Q: The target is a nucleotidyltransferase domain-containing protein from Myxococcota.

Target sequence: MDAEHIAGVPRPPGPGGRPSTPLDVRPLRVLLERIEARFHPEQVWLFGSRARGEASPDSDWDLLVVVPDSLLDVDLDPVVAWRLQRGSGVRADVIPCRASEFRSDRDTVNTIAYSATHDGFRLDER

Starting minibinder: MPRPRTYLELFEEMIKLLRAFIDQGLPEIYQRARRVAEEAAGAPGRPGDFRIMARIWSATQRAAQ

All structures and binding effects here come from computation rather than measurement.

What does replacing the binder's Leu8 with Phe, in helix 1, do?

A: Predicted affinity decreases. Leu8 only grazes the target's Asn110, Ile112 and Ser115. The variant has no reliable placement, so a poor fit for the larger ring is only a guess.

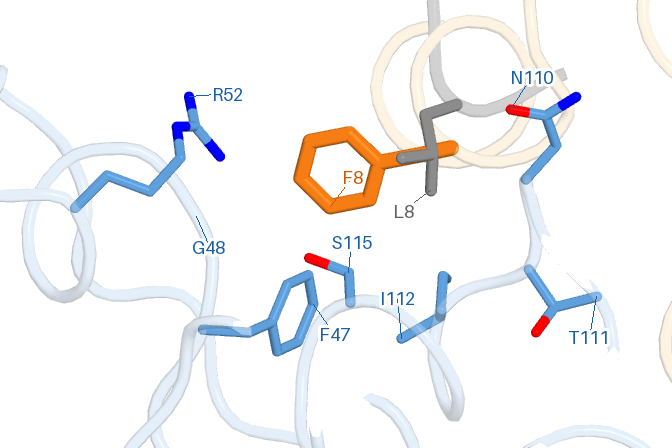
Leu8 to Phe near target Asn110, Ile112 and Ser115, with the old side chain gray, the new one orange and target residues blue. Only one of the repeated predictions is pictured each time, with dashes for its possible hydrogen bonds; some don't hold up in repeat predictions, and the text doesn't count them.

Q: What about Phe11 to Glu and Asp23 to Pro in helix 1, with Ala59 to Val in helix 3?

A: This underperforms in silico, and its binding mode is uncertain. Phe11 originally rests against target Ile95 and Ile112, and Ala59 against target Pro78. A buried charge, a helix-disrupting proline or crowding could each contribute.

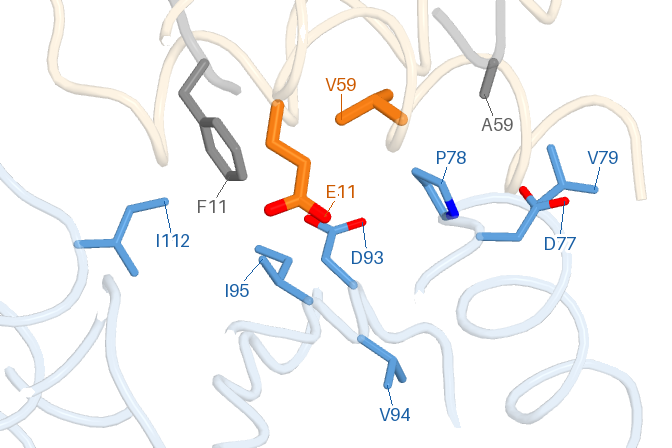
Ala59 to Val and Phe11 to Glu, overlaid on the earlier pose, near target Pro78, Ile95 and Ile112.

Q: And Tyr7 to Gln in helix 1, with Arg51 to Lys and Ile52 to Asn in helix 3?

A: Predicted affinity is lower, with no dependable complex to inspect. Arg51 starts with a salt bridge to target Glu101, and Ile52 lies against target Cys97. Polar Asn may suit that spot poorly, but its effect isn't isolated.

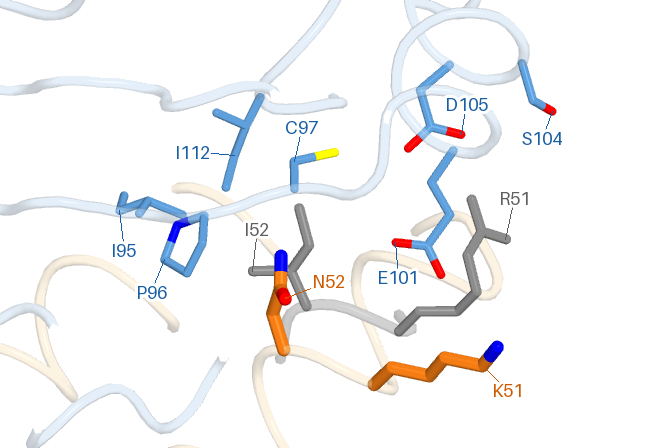
Ile52 to Asn and Arg51 to Lys near target Cys97 and Glu101.

Q: How does Arg55 to His, in helix 3, fare?

A: It is predicted to bind more weakly. Arg55 lies along target Leu76 and Pro78 and pairs with Glu101. Histidine probably lacks the reach, though its own contacts are uncertain.

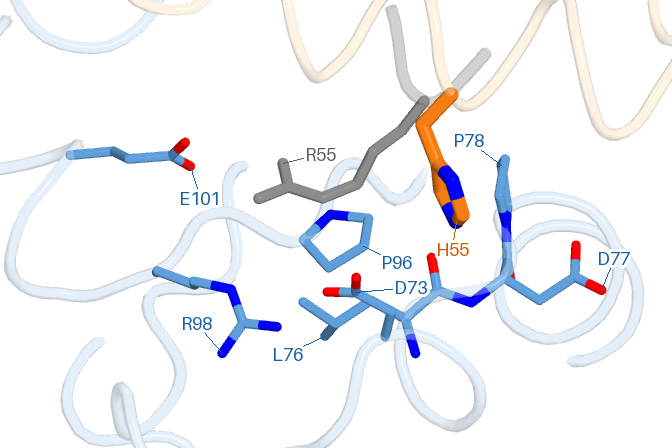
Arg55 to His near target Leu76, Pro78 and Glu101.

Q: What happens with Leu18 to Phe, in helix 1?

A: Predicted affinity increases, and this variant replaces the start as the baseline. Leu touches target Val79, while Phe covers Pro78 too, suggesting that the ring fills this hydrophobic patch better. Elsewhere, binder Leu8 gains a backbone hydrogen bond with target Asn110, while binder Ile22 loses contact with target Val79.

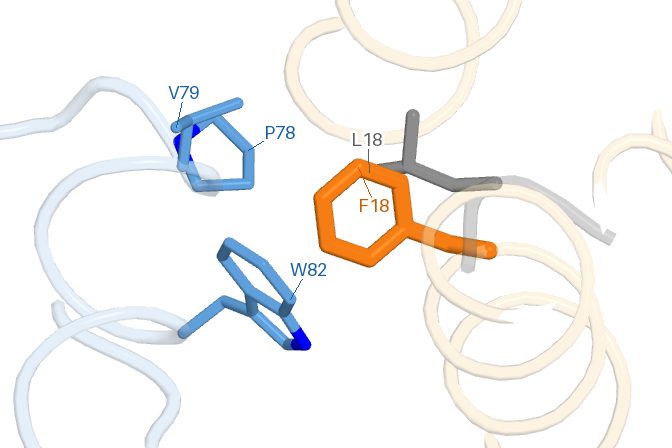
Leu18 to Phe near target Pro78, Val79 and Trp82.

Q: The next step combines Arg19 to Lys in helix 1 with Ile52 to Leu and Arg62 to Trp in helix 3. What follows?

A: Predicted affinity is lower. Lys19 keeps the salt bridges to target Asp60 and Asp93 but loses a hydrogen bond to the Ala92 backbone. Leu52 retains target Cys97 but not Ile95, and Trp62 gives up the salt bridge to target Asp77. Any of these losses could matter.

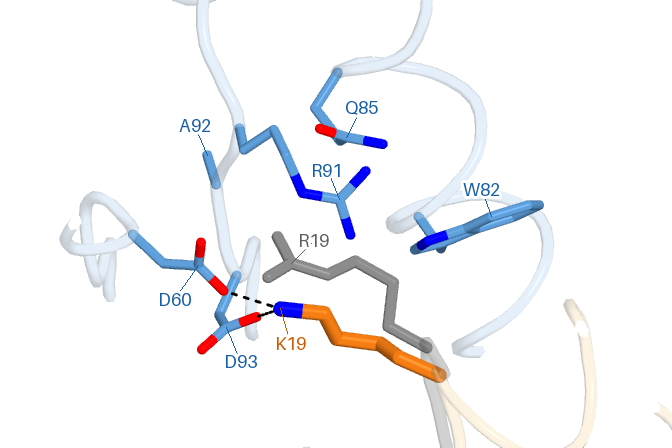
Arg19 to Lys near target Asp60, Ala92 and Asp93.

Q: And Gly48 to Ile, in helix 3?

A: It underperforms in silico. Ile settles against target Glu101 and Asp105, which Gly hardly reaches, but binder Leu8 loses its hold on target Asn110, and binder Arg19 its packing against target Arg91. The added bulk may shift the binder at the expense of helix 1.

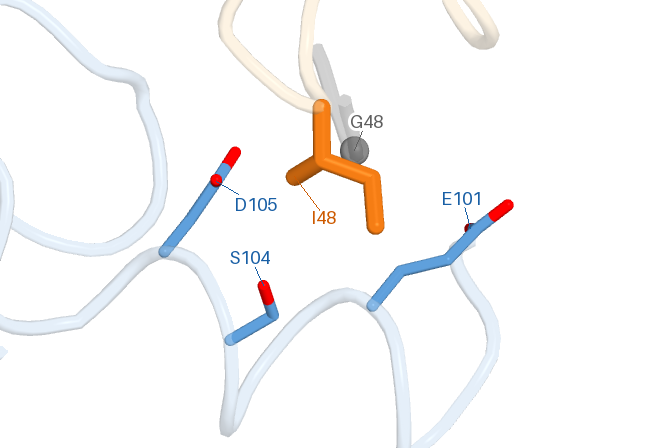
Gly48 to Ile near target Glu101, Ser104 and Asp105.

Q: What does Ala59 to Val do alone?

A: Predicted affinity decreases sharply. Alanine's methyl group sits against target Pro78, and the Val variant cannot be placed with confidence. There is probably too little room for a branched side chain.

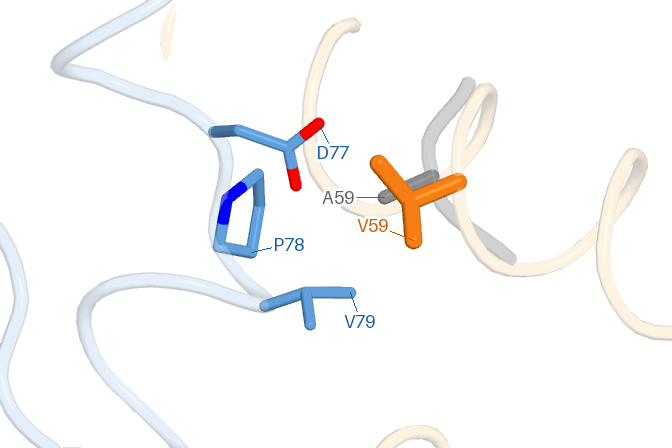
Ala59 to Val near target Asp77, Pro78 and Val79.

Q: How about Arg51 to Tyr, Arg55 to Trp and Ile56 to Tyr, all in helix 3?

A: The variant is predicted to bind more weakly. Tyr51 finds no stable partner, and Trp55 keeps target Leu76 and Pro78 but loses the Glu101 salt bridge. Tyr56 stays on target Pro78 and adds a hydrogen bond to the Val94 backbone, apparently too little to compensate.

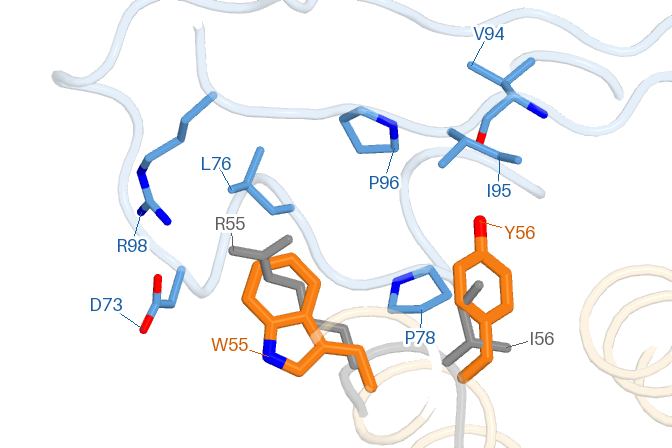
Arg55 to Trp and Ile56 to Tyr near target Leu76, Pro78 and Val94.

Q: And Phe11 to Leu and Phe18 to Tyr, with Arg46 to Tyr in a loop?

A: Predicted affinity is far lower, and no trustworthy arrangement emerges. Binder Arg46 only skims the target beforehand. Tyr18 might push a hydroxyl into the target's nonpolar Pro78 and Val79 patch, but this step cannot separate the replacements.

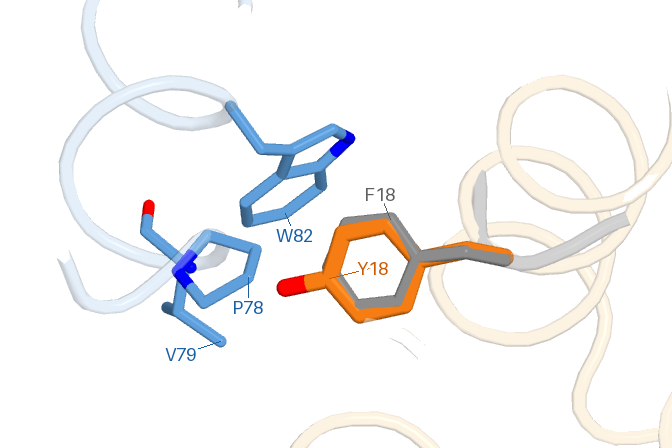
Phe18 to Tyr, overlaid on the earlier pose, near target Pro78, Val79 and Trp82.

Q: What comes of Ile22 to Met, in helix 1?

A: Predicted affinity increases greatly, so Met22 joins the baseline. Ile touches target Trp82, whereas the longer, flexible Met also reaches Val79. Binder Phe11 and Ile15 gain contact with target Phe47, and binder Arg46 hydrogen-bonds to target Ser104, although binder Arg55 loses its salt bridge. The benefit may lie partly in this wider adjustment.

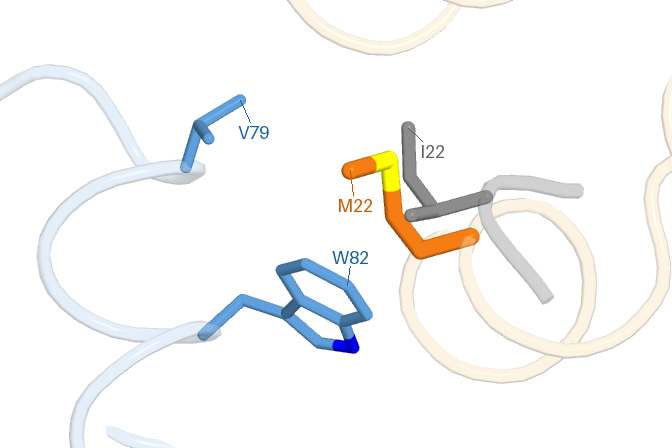
Ile22 to Met near target Val79 and Trp82.

Q: What about Phe11 to Leu, Arg19 to His and Ile56 to Leu?

A: Together they outperform the baseline in silico and are carried forward. Leu11 keeps target Ile112 but loses Phe47 and Ile95, while Leu56 stays on target Pro78. His19 trades the salt bridges for packing against target Trp82 and a hydrogen bond to Asp93. Removing a positive charge beside target Arg91 may help, but no single replacement can take the credit.

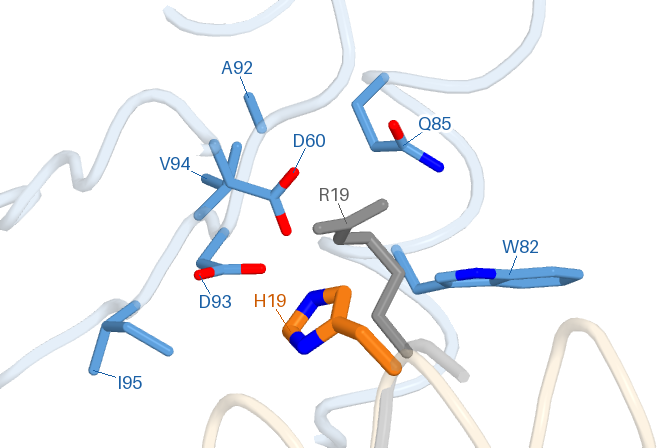
Arg19 to His near target Asp60, Trp82 and Asp93.

Q: And Glu12 to Leu, in helix 1?

A: Predicted affinity is about the same, so the baseline keeps Glu12. Leu forfeits a salt bridge to target Arg52 and merely brushes Phe47. A new salt bridge between binder Lys16 and target Asp60 may offset the loss.

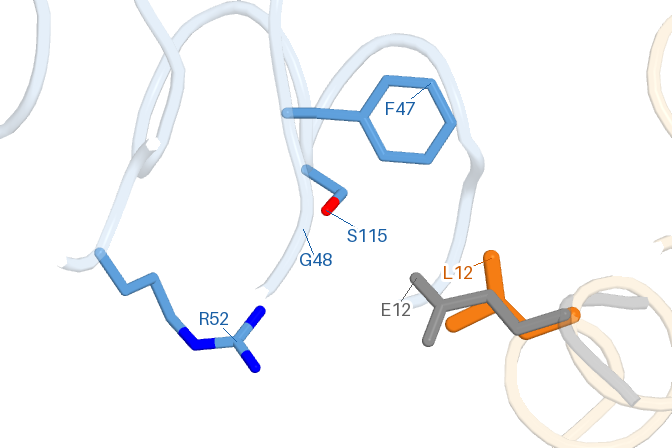
Glu12 to Leu near target Phe47 and Arg52.

Q: How do Arg46 to Phe, Arg51 to Phe and Arg55 to Lys fare?

A: This variant is predicted to bind much more weakly. Phe46 still meets target Thr108 and Thr111 but loses the Ser104 hydrogen bond and Asp105 salt bridge. Phe51 cannot pair with target Glu101, and Lys55 keeps target Pro78 but not Leu76. Losing charged partners for this acidic patch is a plausible cause.

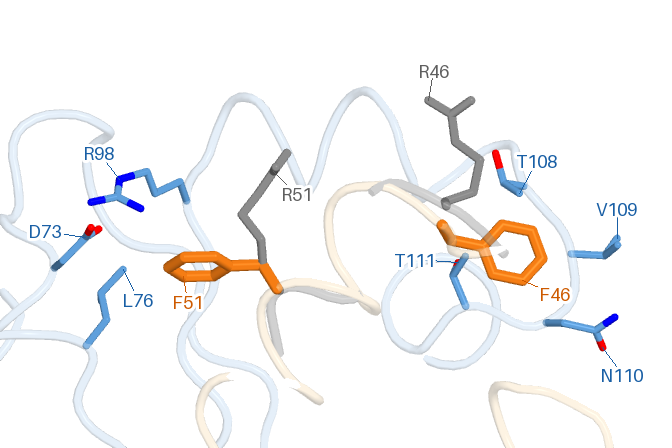
Arg46 to Phe and Arg51 to Phe near target Leu76, Arg98, Thr108 and Thr111.

Q: What if Met22 goes back to Ile?

A: Predicted affinity is essentially unchanged, and Met22 stays. Ile retains target Trp82 and loses Val79. The contacts don't explain why this swap matters so much earlier and so little here; its effect may depend on the replacements at binder positions 11, 19 and 56.

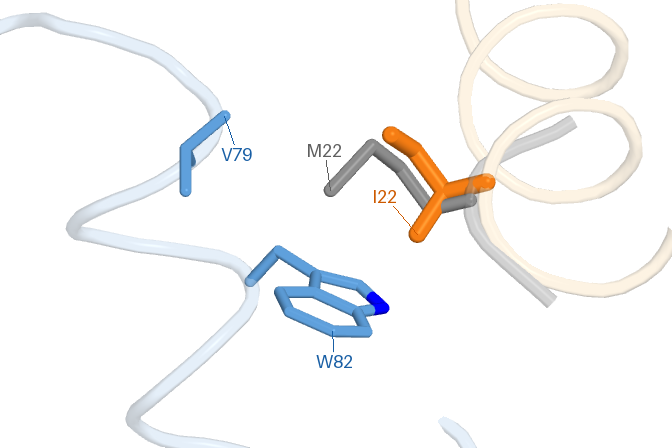
Met22 to Ile near target Val79 and Trp82.

Q: And Leu8 to Asp and Ile15 to Asn in helix 1, with Arg55 to Trp?

A: Predicted affinity decreases steeply, leaving no convincing placement. In the baseline, Leu8 nestles against target Asn110, Thr111, Ile112 and Ser115, and Ile15 against target Phe47, Asp93 and Ile95. Polar replacements probably undermine that packing, though Trp55 may contribute too.

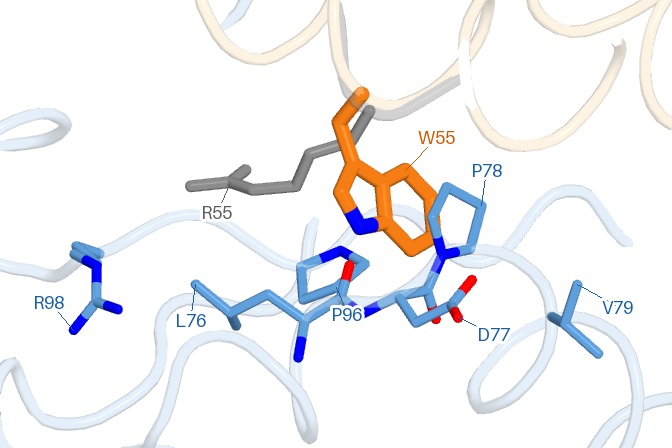
Arg55 to Trp, overlaid on the earlier pose, near target Leu76, Pro78 and Arg98.

Q: Which design comes out best overall?

A: The one carrying Phe11 to Leu, Leu18 to Phe, Arg19 to His, Ile22 to Met and Ile56 to Leu. It is predicted to bind far more tightly than the start, with a confidently modelled interface.

Final sequence: MPRPRTYLELLEEMIKLFHAFMDQGLPEIYQRARRVAEEAAGAPGRPGDFRIMARLWSATQRAAQ

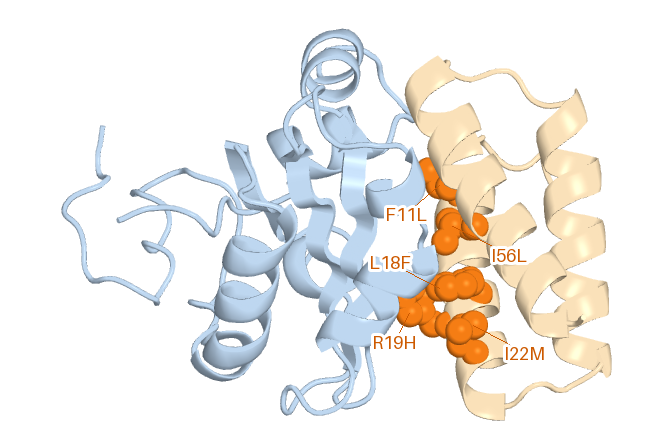
The whole final complex, with the target pale blue, the binder pale orange and side chains that differ from the start as orange spheres.

Q: What does this target want from a binder?

A: The predictions favor hydrophobic cover for target Pro78, Val79 and Trp82: Phe at binder position 18, Met or, in the final context, Ile at 22, an aliphatic residue at 56 and a small Ala at 59. Binder Leu8, Leu11, Ile15 and Ile52 provide nonpolar packing around target Phe47, Ile95 and Ile112.

Around that core, they favor polar partners for the target's acids: binder His19 for Asp93, and binder Arg46, Arg51 and Arg62 for Asp105, Glu101 and Asp77, respectively. Binder Arg55 is best kept along target Leu76 and Pro78.

They disfavor extra bulk at binder positions 8, 48 and especially 59. Polar residues at 8, 11, 15 or 52, Tyr at 18, and aromatics in place of the interface arginines also look unfavorable, though that evidence comes mostly from combined replacements.